# Reading a nanobody interface on 3-hydroxyanthranilate 3,4-dioxygenase

The surface this nanobody covers on bacterial 3-hydroxyanthranilate 3,4-dioxygenase is a patch of beta strands and neighbouring loops, with small and hydrophobic residues set among charged ones. All structures and binding effects here come from computation, and none has been observed in an experiment.

Target sequence: MRVINFRKKFDQFDELWSPRIIAQMNDNDFKLVRIKGEFEWHSHSDTDEVFIVLDGQLVLEMRAGAVTIGSGEMFVVSAGVEHRPVAEEECRLLLIEKQGTSNTGDQPGAGKGKVGIPA

Starting nanobody: DVQLVESGGGLVQPGGSLRLSCAASGRNSRLYVSGWFRQAPGKEREFVVAIYRGGSASDAVSLEGRFTISRDNAKNTVYLQINSLRPEDTAVYYCASVRPVKTVIFEDEGNYDYWGQGTLVTVSS

A model of the two together, with the target as the first chain:
């Protein structure tokens, strides 16, 4: 067990939309990700998904509307809720979700999802 | 300031189709969400459908898939396609829009910053 420093972990990669698994608790992964631009619509039928903004601003688009989440704020997307992350400028996130969850979710034809790379 | 101008309203027969247009103009008219509301005689204005600037349509209309929204960003124009028209669709249809980067609940008309004048759709009974 070690203290995890988010800044130091982010310094290890520059790739956008490429989650890095930094810790696990029970059956959940803690993932760091850099985002910029718009992702695809997706949902996760078997897990809630926690979005914590560490730096920047995240907009989560959903079918009924959008929420804007700033640095130091968090939002929980319930299982089954379709959403699309959007960031105009680079945003750094901490995600928490069930192990094995792909960033493209359960969406048919997504095909190229990423579960995360151990860091 | 942003101005929204609806067009395409008119008289149609039941079962017909109609396409409404909403042209946005004005300085720095970058809009995050564009949507349609309608107000039937004697009723409160109600949400029909909305679309994000990113192009994905919203299916927030609760009753039916007869309402389709699309966008032409080059023309700064949003379209509402209404299929299988019914007499109860008779209403004034309003275009509305939301400024960039804002928390918004699509069905809450209080979240919309700009409104058009409305265009009347009459479906003969």
């Amino acid at each position: 067990m070690r203290v995890i420093n988010f800044r130091k972990k982010f310094d290890q990669f520059d790739e956008l939309w490429s989650p890095r698994i930094i810790a696990q608790m029970n059956d959940n992964d803690f993932k760091l990700v850099r985002i910029k631009g718009e992702f695809e619509w997706h949902s996760h039928s078997d897990t809630d998904e926690v979005f914590i903004v560490l730096d920047g601003q995240l907009v989560l688009e959903m079918r009924a509307g959008a929420v804007t989440i700033g640095s130091g704020e968090m939002f929980v997307v319930s299982a089954g809720v379709e959403h699309r992350p959007v960031a105009e400028e680079e945003c750094r996130l901490l995600l928490i979700e069930k192990q094995g969850t792909s960033n493209t979710g359960d969406q048919p034809g997504a095909g190229k999802g990423k579960v995360g790379i151990p860091a | 300031d942003v101005q929204l101008v609806e067009s395409g309203g008119g008289l149609v027969q039941p079962g017909g189709s109609l396409r409404l247009s909403c042209a946005a103009s004005g300085r720095n008219s970058r809009l995050y969400v564009s949507g349609w509301f309608r107000q039937a005689p004697g009723k409160e204005r109600e949400f029909v459908v909305a679309i994000y600037r990113g192009g994905s349509a919203s299916d927030a209309v609760s009753l039916e898939g007869r309402f389709t929204i699309s966008r032409d960003n080059a023309k700064n124009t949003v379209y509402l396609q209404i299929n299988s028209l019914r007499p109860e669709d008779t209403a004034v249809y309003y275009c509305a829009s939301v400024r960039p980067v804002k928390t918004v609940i699509f069905e809450d008309e209080g979240n919309y910053d700009y409104w058009g004048q409305g265009t009347l759709v009459t479906v003969s009974s």

Numbering runs sequentially along each chain, without an antibody numbering scheme. Every replacement is in the nanobody, and each mutant is compared with the parent sequence, meaning the best design so far.

## 1. Phenylalanine in place of Ser56

With phenylalanine in place of Ser56 in CDR2, the predicted grip on the target is far looser. The serine has no steady target contact, yet the mutant cannot be placed on the target with confidence. Lost contacts don't explain that, though the ring may be too bulky for the space. The parent stays.

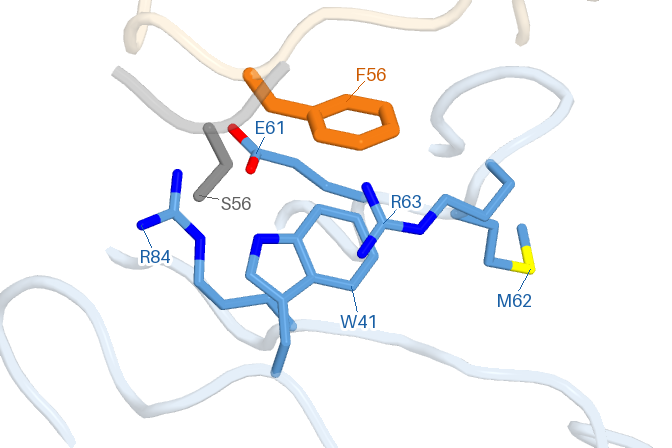
Phenylalanine in place of Ser56 near target Trp41, Glu61 and Arg84, with the old side chain gray, the new one orange and target residues blue. Only one of the repeated predictions is pictured each time, with dashes for its possible hydrogen bonds; the description keeps to bonds found in a majority of the models.

## 2. Valine in place of Tyr32

Valine in place of Tyr32 in CDR1 is predicted to reduce affinity sharply. The tyrosine hydrogen-bonds to target Glu61 and rests against Glu61 and Ala66, while the mutant has no reliable binding arrangement. Valine removes both hydroxyl and ring, so this result cannot say which matters. Tyr32 is kept.

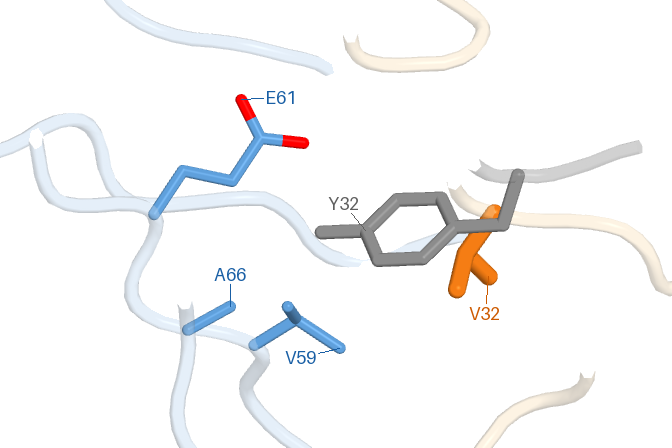
Valine in place of Tyr32, with target Val59, Glu61 and Ala66.

## 3. Glutamate in place of Tyr52

Glutamate in place of Tyr52 in CDR2 is worth a look, because it badly impairs predicted binding. The tyrosine lies against target Trp41, Glu61 and Ala66 and hydrogen-bonds to the backbone of Met62 and Gly65. No convincing complex emerges with glutamate. Losing the ring is a likely cause, perhaps compounded by a negative charge beside target Glu61. The replacement is dropped.

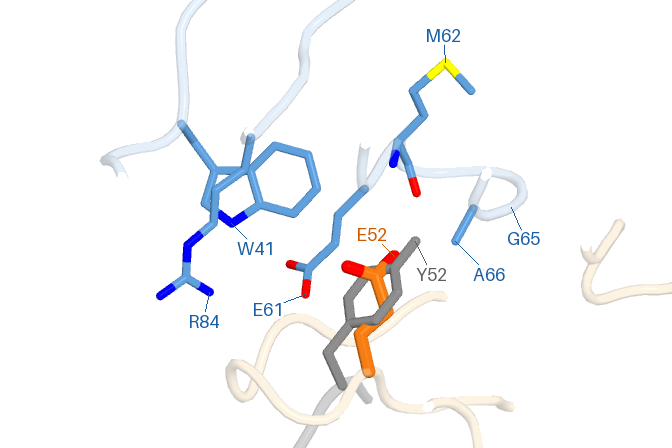
Glutamate in place of Tyr52, with target Trp41, Glu61, Met62, Gly65 and Ala66.

## 4. Valine in place of Lys102

Valine in place of Lys102 in CDR3 gives a weaker predicted binder than the parent sequence. The lysine only grazes target Thr68, yet the mutant's position on the target becomes uncertain. So faint a contact hardly explains the loss, and an effect on loop shape is only a guess. Lys102 stays.

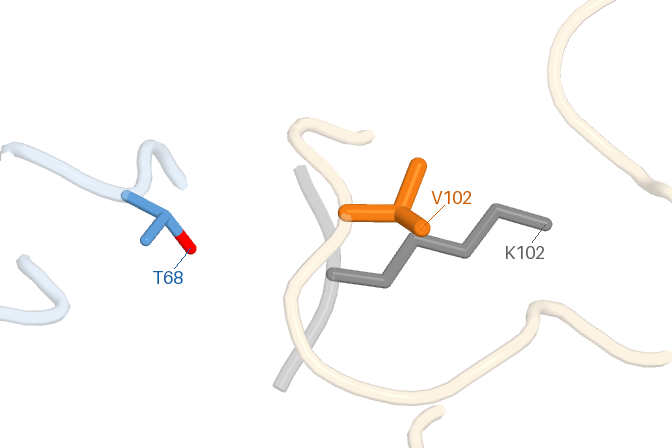
Valine in place of Lys102, with target Thr68.

## 5. Threonine in place of Phe106

With threonine in place of Phe106 in CDR3, the modelled grip is much looser. The phenylalanine covers target Arg63, Ala64 and Gly65, and its backbone hydrogen-bonds to that of Ala64. The mutant yields no trustworthy placement. A small polar side chain probably covers this turn too poorly, and the parent is retained.

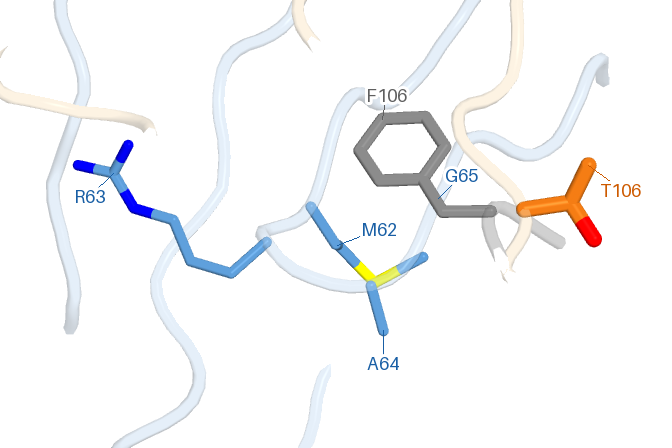
Threonine in place of Phe106, laid onto the earlier design's pose, with target Met62, Arg63, Ala64 and Gly65.

## 6. Isoleucine in place of Val104

Isoleucine in place of Val104 in CDR3 is predicted to enhance affinity. Both residues form the same backbone-to-backbone hydrogen bond with target Ala66, so the contacts don't account for the gain. Isoleucine keeps the beta branching that suits an extended backbone, and its extra carbon may fill space a little better. This mutant becomes the parent sequence.

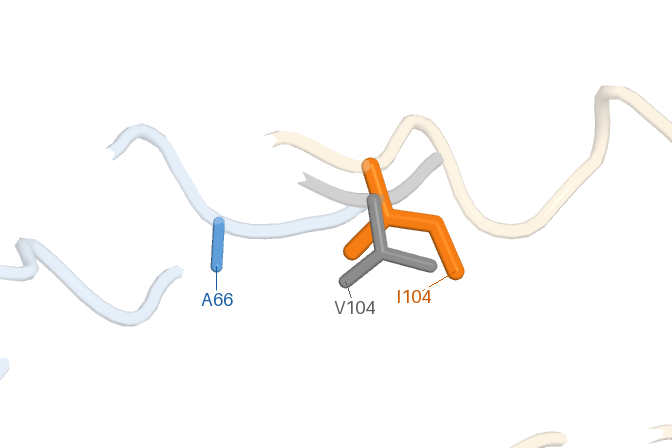
Isoleucine in place of Val104, with target Ala66.

## 7. Phenylalanine in place of Tyr32

Phenylalanine in place of Tyr32 deserves a look, as it leaves predicted binding about where it was. The tyrosine's hydrogen bond and packing with target Glu61 disappear, and the new ring settles against target Val59 and Ala66. Hydrophobic contact seems to compensate, suggesting that the ring matters more than the hydroxyl. With no clear gain, the parent is unchanged.

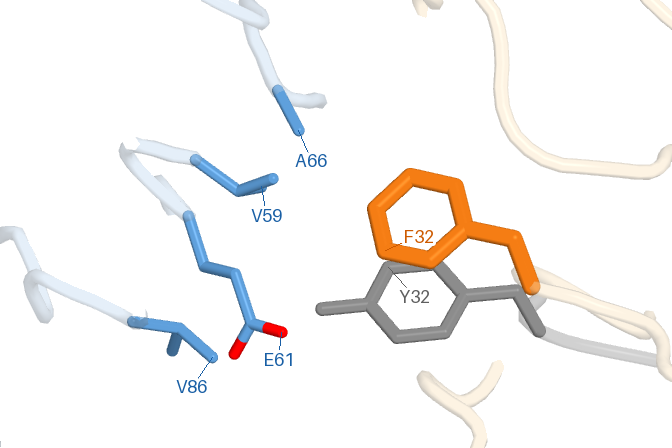
Phenylalanine in place of Tyr32, with target Val59, Glu61, Ala66 and Val86.

## 8. Replacements at Tyr52, Ser58 and Ile105

Phenylalanine in place of Tyr52, threonine in place of Ser58 and threonine in place of Ile105 together make a weaker predicted binder. Phe52 still lies against target Trp41, Glu61 and Ala66 but loses the hydrogen bonds to the Met62 and Gly65 backbone. Before and after, position 58 in CDR2 just brushes target Arg63, and position 105 in CDR3 brushes Ala64 and Gly65. No single replacement can be blamed from this mutant, and the set is discarded.

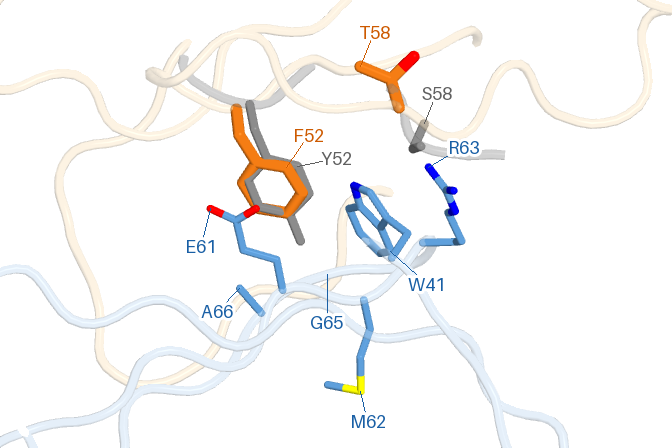
Phenylalanine in place of Tyr52 and threonine in place of Ser58, with target Trp41, Glu61, Arg63 and Ala66.

## 9. Phenylalanine in place of Tyr52

With only phenylalanine in place of Tyr52, the predicted grip is essentially no tighter or looser. The ring keeps its contacts with target Trp41, Glu61 and Ala66, and the hydroxyl's bonds to the target backbone appear dispensable. The previous loss therefore seems to involve one or both threonines, alone or in combination with Phe52. The parent stays.

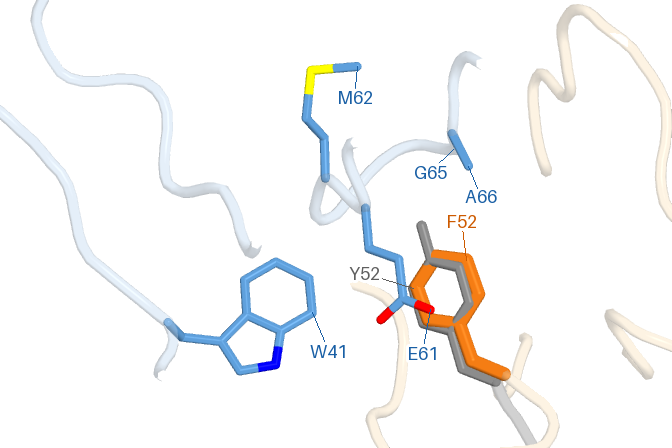
Phenylalanine in place of Tyr52, with target Trp41, Glu61, Met62, Gly65 and Ala66.

## 10. Leucine in place of Phe106

Leucine in place of Phe106 is roughly affinity-neutral in the modelled complex. It preserves the backbone bond to target Ala64 and the packing with Ala64 and Gly65, but gives up Arg63. Elsewhere, nanobody Arg53 gains a backbone hydrogen bond to target Arg84, and nanobody Val101 meets target Val59 and Glu88, which may offset that loss. A sizeable nonpolar side chain seems sufficient here, though Phe106 is kept.

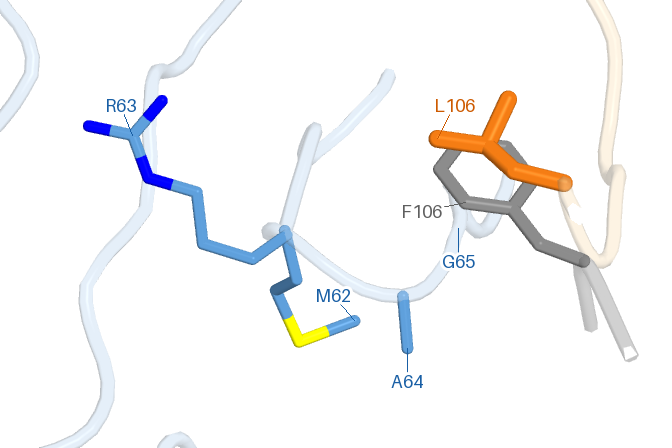
Leucine in place of Phe106, with target Met62, Arg63, Ala64 and Gly65.

## 11. Replacements at Ser58, Lys102 and Ile104

Threonine in place of Ser58, valine in place of Lys102 and phenylalanine in place of Ile104 merit a look, because together they severely impair predicted binding. The contacts give no explanation: position 58 still skims target Arg63, position 102 skims Ala66 and Thr68, and position 104 keeps its backbone bond to Ala66. Val102 has already fared poorly alone, and Phe104 might be too large, but the blame cannot be divided. None is carried forward.

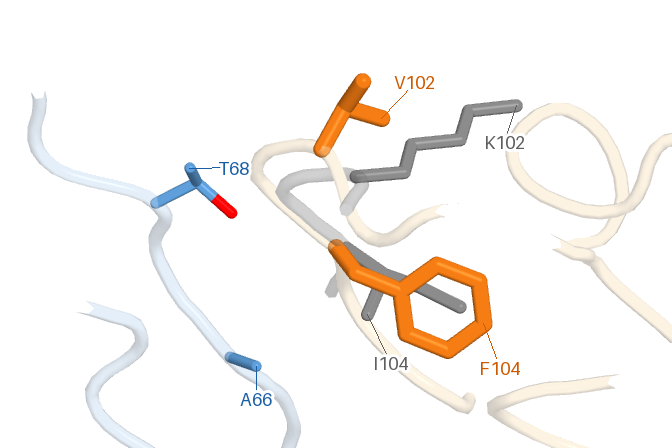
Valine in place of Lys102 and phenylalanine in place of Ile104, with target Ala66 and Thr68.

## 12. Asparagine in place of Tyr32

Asparagine in place of Tyr32 makes a far weaker predicted binder. Where tyrosine bonds to and leans on target Glu61, asparagine holds no lasting target contact. Its amide can form hydrogen bonds, but it probably lacks the reach and surface of a ring. The parent stands.

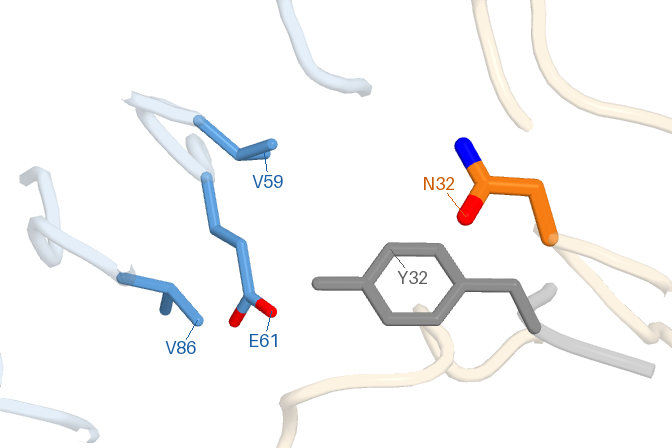
Asparagine in place of Tyr32, with target Val59, Glu61 and Val86.

## 13. Threonine in place of Tyr32

With threonine in place of Tyr32, the computed grip is much looser. The parent's contact with target Glu61 gives way to a complex with no dependable arrangement. A hydroxyl on so short a side chain apparently cannot stand in for the aromatic ring, and the replacement is left behind.

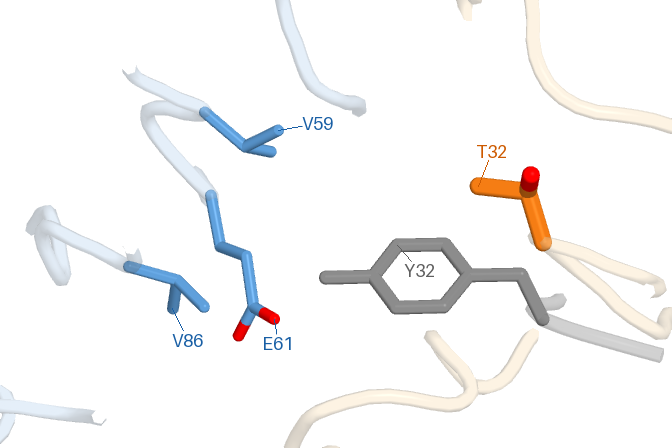
Threonine in place of Tyr32, with target Val59, Glu61 and Val86.

## 14. Asparagine in place of Tyr52

Asparagine in place of Tyr52 is a strongly affinity-reducing change by prediction. The tyrosine's fit against target Trp41, Glu61 and Ala66 is replaced by no credible docking. Asparagine is uncharged, so repulsion is not needed to explain a loss here. With phenylalanine tolerated, the missing ring is the likelier cause. Tyr52 remains.

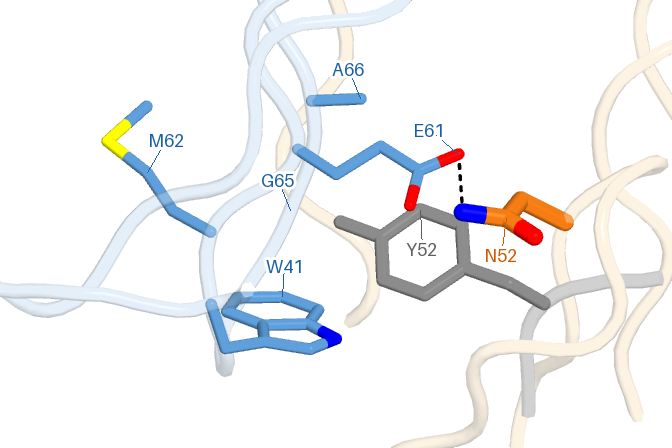
Asparagine in place of Tyr52, with target Trp41, Glu61, Met62, Gly65 and Ala66.

## 15. Isoleucine in place of Tyr32

Isoleucine in place of Tyr32 is worth examining, because it greatly impairs predicted binding. It loses the interactions with target Glu61 and finds no steady partner instead. Hydrophobicity alone thus seems insufficient, and the length and flat face of a ring probably matter. The parent is kept.

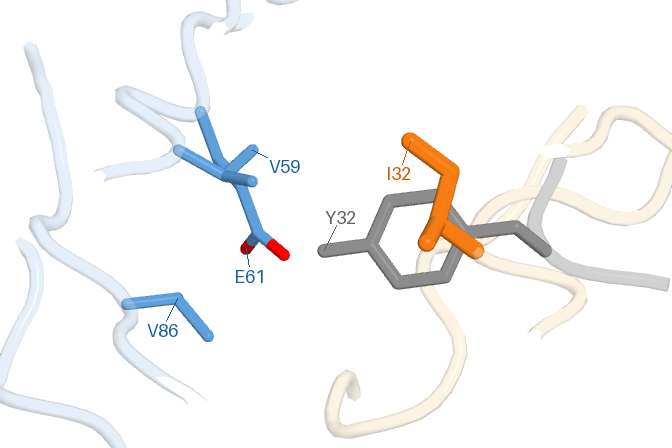
Isoleucine in place of Tyr32, with target Val59, Glu61 and Val86.

## 16. Replacements at Tyr32, Tyr52 and Ile105

Phenylalanine in place of Tyr32, phenylalanine in place of Tyr52 and threonine in place of Ile105 give a stronger predicted binder. Phe32 trades target Glu61 for Val59 and Ala66. Phe52 stays against target Glu61 and Ala66, without the Trp41 contact or the hydroxyl's hydrogen bonds. Thr105, like isoleucine, only brushes target Ala64 and Gly65.

Each phenylalanine is neutral alone, and Thr105 is never tested alone, so the credit belongs to the combination. The rings may fit better together around target Ala66. All three replacements enter the parent sequence.

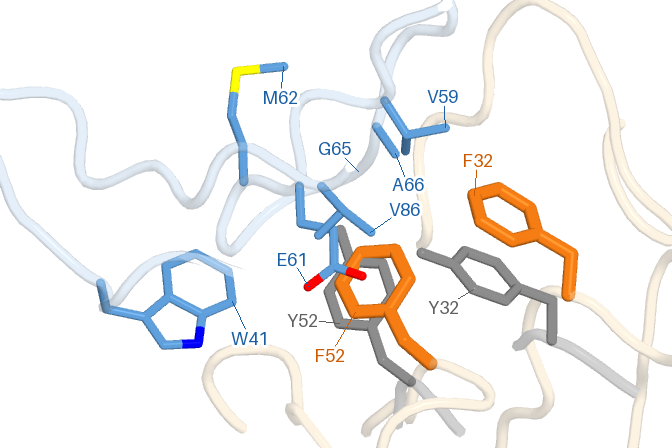
Phenylalanine in place of both Tyr32 and Tyr52, with target Trp41, Val59, Glu61 and Ala66.

## 17. Arginine in place of Pro100

With arginine in place of Pro100 in CDR3, the predicted grip is tighter. Neither residue steadily touches the target, but the neighbouring contacts shift. Nanobody Val101 and Lys102 lose their hydrogen bonds to target Thr68. Val101 now rests on target Val59, while nanobody Thr103 meets Val67 and bonds to the Thr68 backbone. Removing proline's backbone constraint may let the loop reseat along the strand. Arg100 is carried forward.

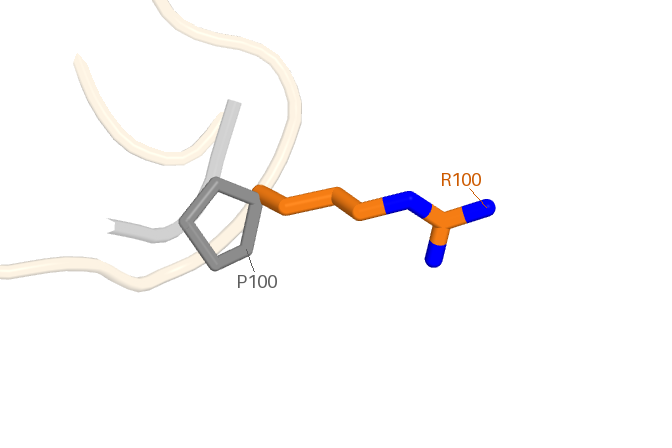
Arginine in place of Pro100, with no target residue close enough to be drawn.

## 18. Serine in place of Phe106

Serine in place of Phe106 is predicted to lower affinity drastically. The parent covers target Arg63, Ala64 and Gly65, whereas the mutant cannot be positioned reliably. With threonine faring similarly and leucine tolerated, nonpolar bulk appears necessary over this turn. Phe106 stays.

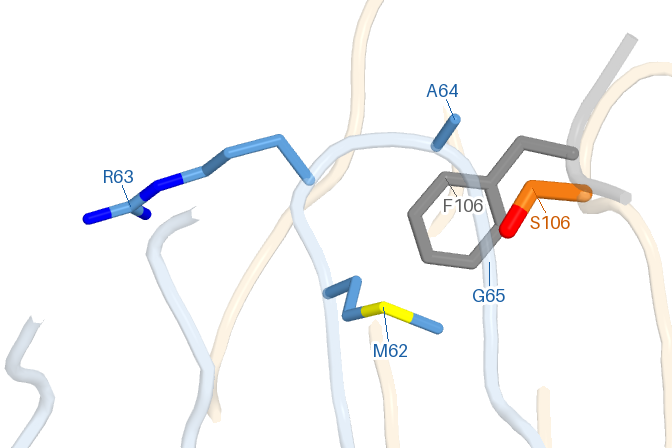
Serine in place of Phe106, with target Met62, Arg63, Ala64 and Gly65.

## The best design overall

Mutant 17 comes out on top, with Phe32, Phe52, Arg100, Ile104 and Thr105 as its differences from the start. Its predicted binding is far better than that of the starting nanobody, and its interface is modelled with confidence.

Final nanobody: DVQLVESGGGLVQPGGSLRLSCAASGRNSRLFVSGWFRQAPGKEREFVVAIFRGGSASDAVSLEGRFTISRDNAKNTVYLQINSLRPEDTAVYYCASVRRVKTITFEDEGNYDYWGQGTLVTVSS

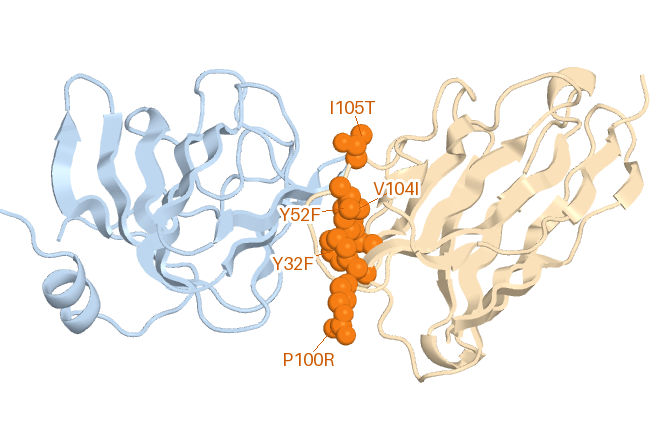
The whole final complex, with the target pale blue, the nanobody pale orange and the side chains that differ from the start as orange spheres.

## What this target wants from a binder

The predictions favor aromatic rings at nanobody positions 32 and 52, on either side of the contact with target Ala66. In the final model, Phe32 also reaches target Val59, and Phe52 reaches Trp41 and Glu61. The tyrosine hydroxyls are dispensable, but every non-aromatic replacement tried at these positions fares very poorly.

In CDR3, they favor a large hydrophobic residue at 106, either phenylalanine or leucine, over the target's turn from Arg63 to Gly65. Isoleucine is preferred to valine at 104, where it ends up against target Gly65 and Ala66. Backbone bonds from positions 104 and 106 to target Ala66 and Ala64 hold the loop alongside the strand, supported by nanobody Val101 and Thr103. Arginine is favored over proline at 100, apparently indirectly.

In the final CDR2, Ser56 hydrogen-bonds to target Trp41 and Arg84, while Ala57 and Asp59 engage target Arg63. The predictions argue against phenylalanine at 56, valine at 102 and small polar residues at 106. Threonine at 58 and phenylalanine at 104 appear only in unfavorable combinations, so they are suspect, though their individual effects remain unknown.